User: The target is a cupin domain-containing protein.

Target sequence: MPSARKETAPVTIDTPAYAARLVELGGFTVAYETIRIQHDAAPFFKGLPDDRCPCPHWGLVVAGQLTLHYSDHDETIEAGETYYAPAGHLPSSLAGTELITFSPTDQINEVNAVLAAN

Starting nanobody, numbered sequentially: QVQLVESGGGLAKPGGSLRLSCVATGTLYNIIAMGWYRQAPGKDRELVAEIFMKHLLIYADSVKGRFTISRDDAKNAVYLQMSDLKSEDTAVYYCNIDDLRSIRKRYEQSNYWGQGTRVTVSS

Predicted starting complex, target first:
């Protein structure tokens, strides 16, 4: 599959707090995410190395604002910006944030298994 | 086949309290959300409170400070403690659970509803 769009990507999660549609393109998992409720993501990452996400992400903030928290600094990404998130991040965002995120499929699957168990 | 059984509804006076309980039975894989919705006569069903991924608590503005949601993972149960009840809280309350199953590296969300428990608040 050479391309995808949000409107036709399979719904994976759709709850009052968070929605995601996932599709695999070329060994990467593309996630179309909507964060409806602002929240602290740190509890979901317990059990991963240093309790942070070890999976790299490349992405676009479509709407809202994403903050990536590292052990020694934070990076804030505004709507319209693309970004690279190396290992060691924790995400937070404003309510209403929409993201398109690219992650290596094998690595994000391992992370998602831990998040789902927390 | 998952079944949700609500209990704890009934009659209350304004200012009173009720505690709703919901217990899930059957095969569940990974519960990503547990919550309560309500529907008053002639109105749409609305979210009252929800726990997302065991940590995020969400409340409708109309119930903040009066209602408290909690869960008991050992029993697959979710509770709604309702305090300072008002006539506008009169409704049928429904338990709702979202379960996420991983099948061959794909995820499938299943949503389950209880049959409802009636809450009536009147003088």
């Amino acid at each position: 599959m050479p391309s995808a769009r949000k409107e036709t990507a399979p719904v994976t999660i759709d709850t009052p707090a968070y929605a995601a549609r996932l599709v695999e393109l070329g060994g990467f998992t593309v996630a179309y995410e909507t964060i409806r409720i602002q929240h602290d993501a740190a509890p979901f990452f317990k059990g991963l190395p240093d309790d942070r996400c070890p999976c790299p992400h490349w992405g676009l903030v479509v709407a809202g604002q994403l903050t990536l928290h590292y052990s020694d600094h934070d990076e804030t990404i505004e709507a319209g910006e693309t970004y690279y998130a190396p290992a060691g991040h924790l995400p937070s965002s404003l309510a209403g944030t929409e993201l398109i995120t690219f992650s290596p499929t094998d690595q994000i699957n391992e992370v998602n298994a831990v998040l789902a168990a927390n | 086949q998952v079944q949700l059984v609500e209990s704890g509804g009934g009659l209350a006076k304004p200012g009173g309290s009720l505690r709703l309980s919901c217990v899930a039975t059957g095969t569940l894989y990974n519960i990503i959300a547990m919550g309560w919705y309500r529907q008053a006569p002639g109105k749409d069903r609305e979210l009252v409170a929800e726990i997302f991924m065991k940590h995020l608590l969400i409340y409708a503005d109309s119930v903040k400070g009066r209602f408290t949601i909690s869960r008991d993972d050992a029993k697959n149960a979710v509770y709604l403690q309702m305090s300072d009840l008002k006539s506008e809280d009169t409704a049928v309350y429904y338990c709702n659970i979202d379960d996420l199953r991983s099948i061959r590296k794909r995820y499938e969300q299943s949503n389950y509803w209880g049959q409802g428990t009636r809450v009536t608040v009147s003088s």

All structures and binding effects here are computed estimates, untested by experiment.

What does the first trial, N30H in the binder's CDR1, do?

Advisor: It is predicted to be neutral. Asn30 hydrogen-bonds to the backbone of target Ala116. His30 keeps that bond and rests its ring against helical Ala116 and Ala117, but the extra contact brings no evident gain. The starting design remains the baseline.

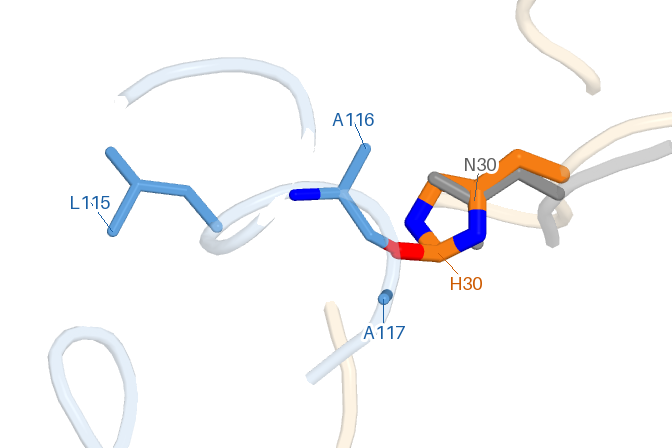
N30H beside target Leu115, Ala116 and Ala117, with the old side chain gray, the new one orange and target residues blue. Each close-up shows one of several predicted models, with close polar atoms joined by dashes; the text goes by what most predictions agree on, which may be fewer bonds.

User: What about L100Y in CDR3?

Advisor: This edit underperforms in silico and is dropped. Leu100 lies against Ile13 on a target strand, whereas Tyr100 meets Thr12 instead. Despite new contacts elsewhere, binder Leu56 also loses target Ile37. Giving up a hydrophobic pairing to accommodate a larger, more polar side chain may be the cost.

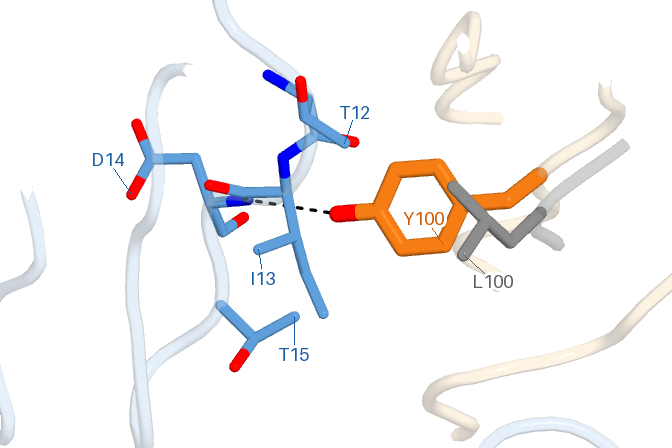
L100Y with target Thr12, Ile13, Asp14 and Thr15.

User: And D98A, also in CDR3?

Advisor: D98A is predicted to be beneficial and enters the baseline. Both Asp98 and Ala98 only graze target Thr15, but other binder residues gain contacts: Met53 with target Leu115, Leu100 with Thr12, and Gln109 with Asp14. Removing a charge from the edge of the interface may let its neighbors settle closer.

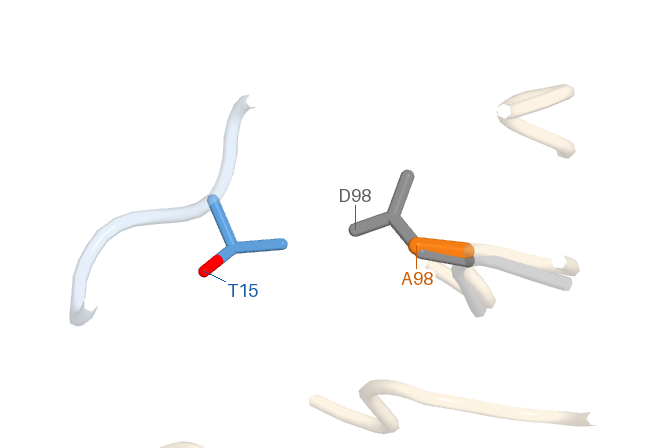
D98A near target Thr15.

User: How does F52D in CDR2 fare?

Advisor: It is predicted to be strongly deleterious, so Phe52 stays. The ring sits against target Thr15, Ala17 and Tyr18, while Asp52 leaves all of these and merely brushes Phe44. Binder His55 also loses its hydrogen bond to the backbone of target Asn118. A short, charged side chain seems a poor replacement for a broad nonpolar face.

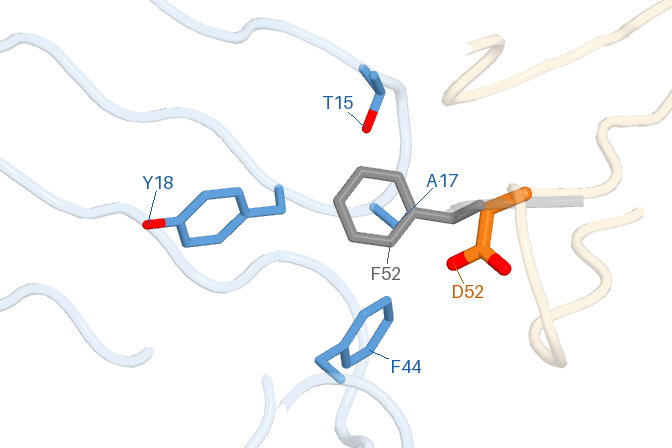
F52D among target Thr15, Ala17, Tyr18 and Phe44.

User: What happens with F52R/R106K?

Advisor: The pair underperforms badly in silico and is discarded. The variant has no reliable modeled placement, so its contacts are unknown. Losing the Phe52 ring is the likelier cause, since Arg106 in CDR3 hardly reaches target Pro10, but this trial cannot separate the edits.

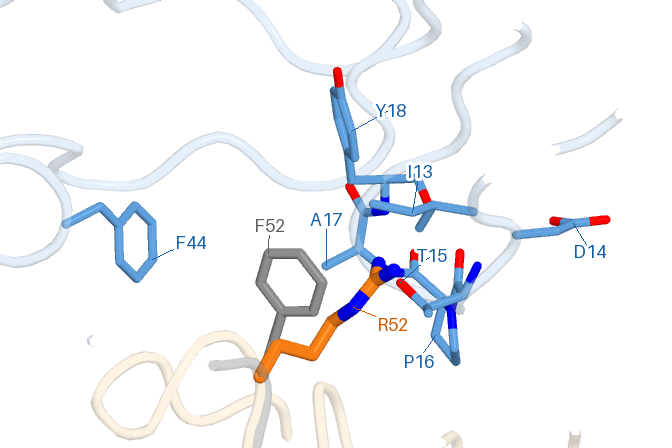
F52R, laid onto the earlier design's pose, with target Ile13 through Tyr18 and Phe44.

User: What does L56G/Y107F give?

Advisor: Together they are predicted to be neutral, and neither is kept. In CDR2, Leu56 contacts target loop residues Ile37 and His39, while Gly56 only skims Ile37. In CDR3, Tyr107 contacts target Thr12, whereas Phe107 lies against helical Asn112, Leu115 and Ala116.

The binder also shifts, gaining hydrogen bonds to the backbone of target Ala17 and Leu115 but losing contacts such as that of its Ile32 with target Ile13. Gains and losses may cancel.

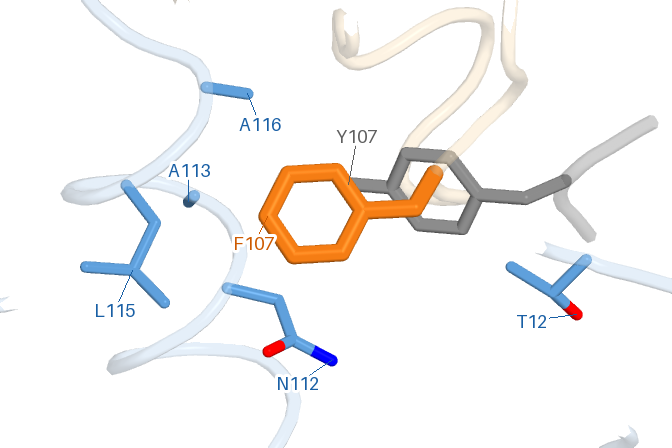
Y107F with target Thr12, Asn112, Ala113, Leu115 and Ala116.

User: How about F52L?

Advisor: The predicted effect is severely deleterious, and the baseline keeps Phe52. No dependable binding arrangement emerges, so the contacts cannot explain the result. Leucine is nonpolar, which suggests that hydrophobicity alone is insufficient and that the patch around target Tyr18 favors a flat ring.

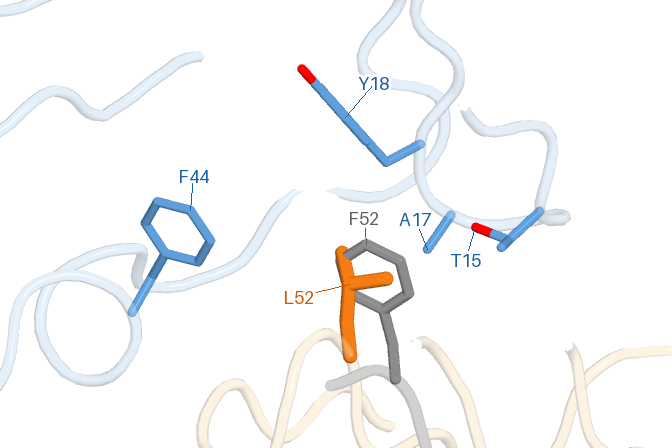
F52L beside target Thr15, Ala17, Tyr18 and Phe44.

User: What comes of I58V/Y107W?

Advisor: This pair outperforms the baseline in silico, and both edits carry forward. In CDR2, Ile58 contacts target Ala17 and Ile37, and Val58 retains Ile37. Trp107 leaves tyrosine's partner, target Thr12, to cover helical Asn112, Ala113 and Ala116. Binder Glu50 gains a hydrogen bond to the backbone of target Ala17, and Lys54 takes over His55's bond to target Asn118.

Small alanines plausibly let the broad indole lie close to the helix, although neither edit can be credited individually.

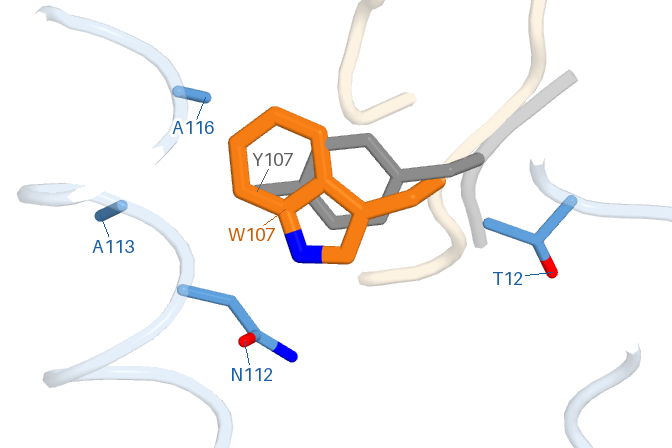
Y107W with target Thr12, Asn112, Ala113 and Ala116.

User: And E50M in CDR2?

Advisor: No real change is predicted, and Glu50 stays. Glutamate rests on target Pro16 and hydrogen-bonds to the backbone of Ala17. Met50 gives up that bond but contacts both residues, while binder Ala33 loses target Thr15. This loop appears to accept nonpolar contact about as well as the polar link.

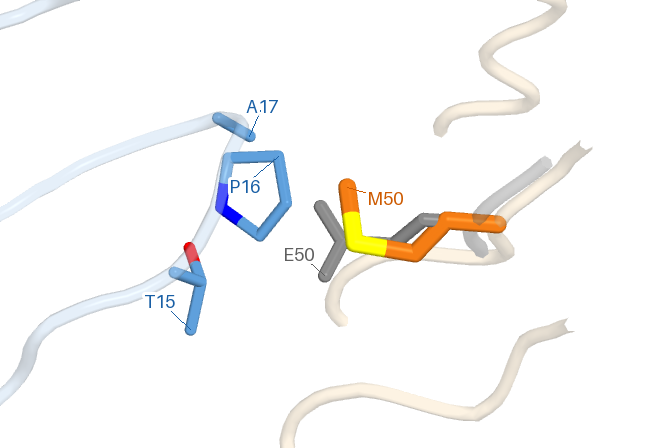
E50M beside target Thr15, Pro16 and Ala17.

User: What is the effect of L100I?

Advisor: It comes out neutral in silico and is not adopted. Leu100 contacts target Ile13, whereas Ile100 meets Ala116. Binder Gln109 loses its backbone hydrogen bond with target Thr12 and its packing against Asp14. Unlike tyrosine, isoleucine preserves leucine's size and nonpolar character, which may be why the exchange is tolerated.

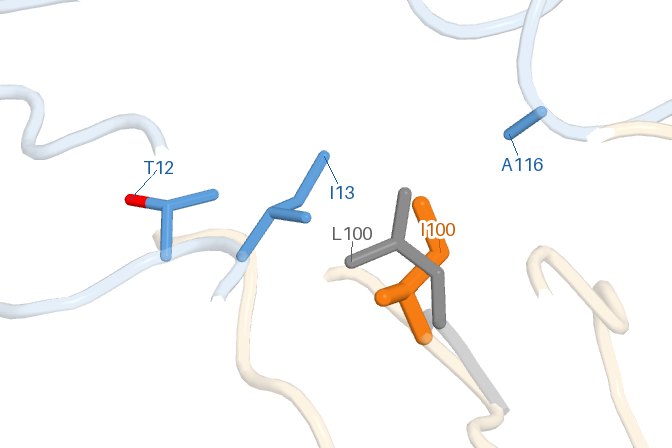
L100I with target Thr12, Ile13 and Ala116.

User: How does L56V do?

Advisor: The prediction is beneficial, and Val56 joins the baseline. Leu56 reaches target Ile37 and His39, while the shorter valine keeps only His39. Binder His55 gains a hydrogen bond to the backbone of target Asp40, though Gln109 stops packing against target Asp14. Trimming the side chain may let CDR2 fit this loop better while preserving contact that glycine could not supply.

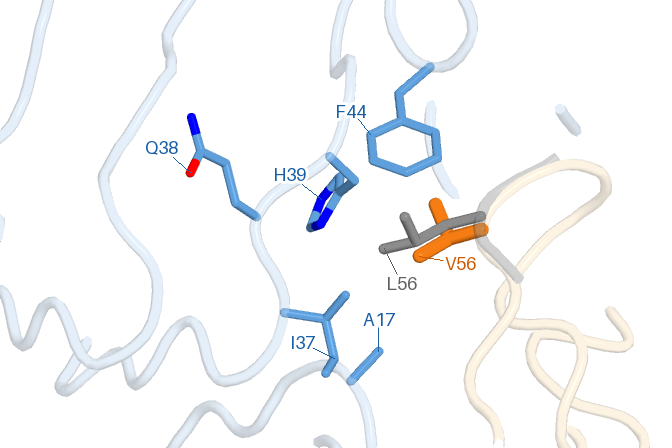
L56V with target Ala17, Ile37, Gln38, His39 and Phe44.

User: What about F52W?

Advisor: Tryptophan underperforms in silico, so Phe52 remains. In this baseline, phenylalanine contacts target Thr15, Ala17, Tyr18 and Phe44. Trp52 keeps the first three but trades Phe44 for Ile13, and binder His55 loses its bond to target Asp40. The setback is milder than with the nonaromatic replacements, suggesting that a ring suits the site but indole is too bulky.

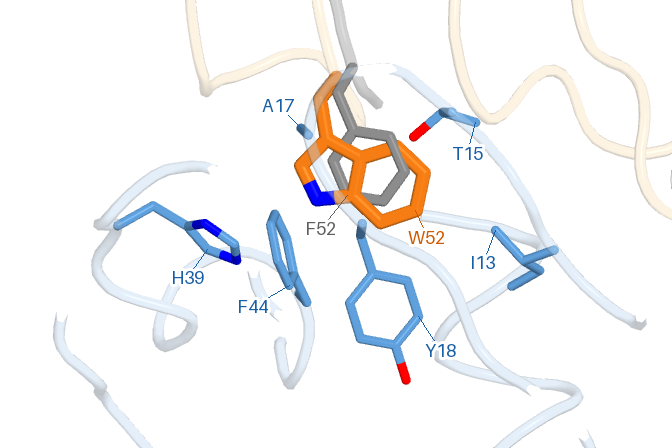
F52W among target Ile13, Thr15, Ala17, Tyr18, His39 and Phe44.

User: What does M53G/R106K do?

Advisor: The combination is predicted to be neutral, leaving the baseline unchanged. Met53 in CDR2 lies against target Phe44 and Asn118, which Gly53 scarcely reaches. Arg106 grazes target Pro10, and Lys106 has no consistent partner. Neither original side chain seems essential, though the edits could offset each other.

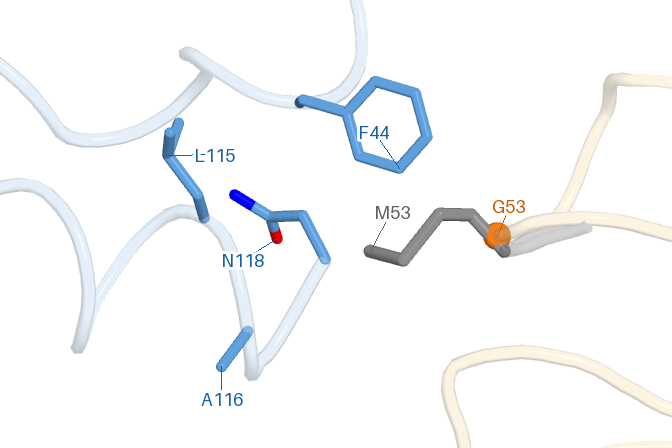
M53G near target Phe44, Leu115, Ala116 and Asn118.

User: How does N30H fare on the current baseline?

Advisor: It again makes little difference in silico and is left out. Asn30 now simply rests against target Ala116. His30 adds a hydrogen bond to that residue's backbone and contact with Ala117. The contacts do not explain why these additions bring no predicted benefit.

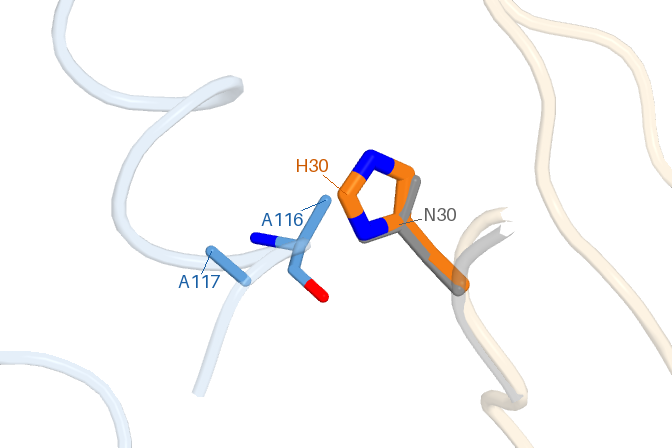
N30H beside target Ala116 and Ala117.

User: And V58W?

Advisor: It is predicted to be deleterious, so Val58 is retained. Valine here contacts both target Ala17 and Ile37, but Trp58 holds only Ile37. Binder Ile32 gains target Thr15, while Gln109 loses its backbone bond with target Thr12. The large ring probably fits poorly between these loops and disturbs the binder's seating.

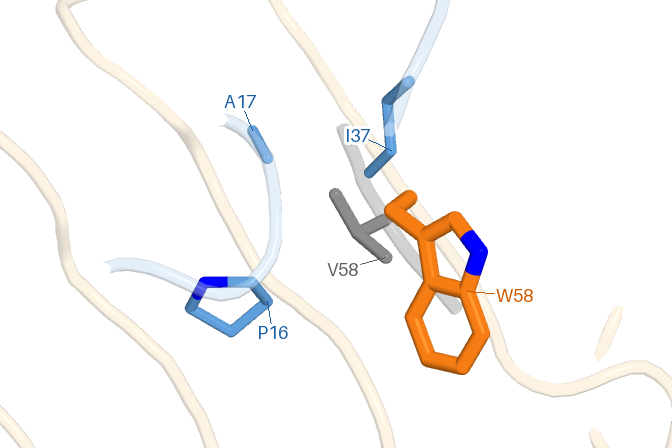
V58W with target Pro16, Ala17 and Ile37.

User: Which design is best overall, and what does this target want from a binder?

Advisor: The best carries L56V/I58V/D98A/Y107W. It far outperforms the starting nanobody in silico, with a confidently modeled interface.

Final sequence: QVQLVESGGGLAKPGGSLRLSCVATGTLYNIIAMGWYRQAPGKDRELVAEIFMKHVLVYADSVKGRFTISRDDAKNAVYLQMSDLKSEDTAVYYCNIADLRSIRKRWEQSNYWGQGTRVTVSS

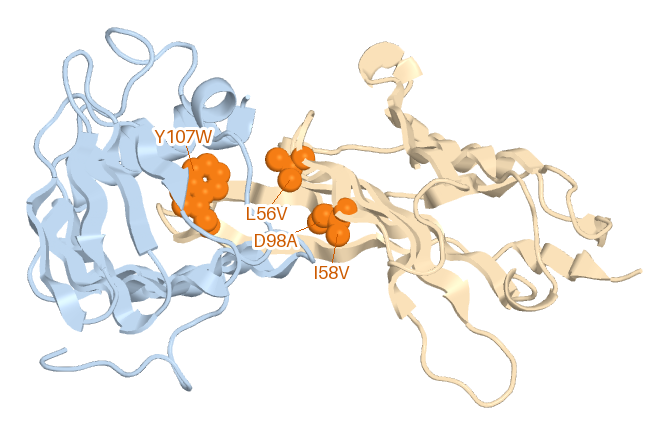
The final complex, with the target pale blue, the binder pale orange and side chains that differ from the start as orange spheres.

Above all, the predictions favor phenylalanine at binder position 52, against target Thr15, Ala17, Tyr18 and Phe44. Around it they favor compact nonpolar side chains: Val56 on target His39, Val58 on Ala17 and Ile37, and Leu100 on Thr12 and Ile13, with isoleucine tolerated at 100. Alanine is preferred to aspartate at 98. Trp107 covers the target helix at Asn112, Ala113 and Ala116, though its predicted benefit is seen only together with Val58.

In the final model, polar binder residues bond to the target's backbone: His55 to Asp40, Gln109 to Thr12 and Asp14, and Glu50 to Ala17. Methionine serves about as well at 50, and positions 30, 53 and 106 appear tolerant of the edits tried.

The predictions argue against charged or aliphatic replacements for Phe52, and against oversized side chains such as tryptophan at 52 or 58 and tyrosine at 100.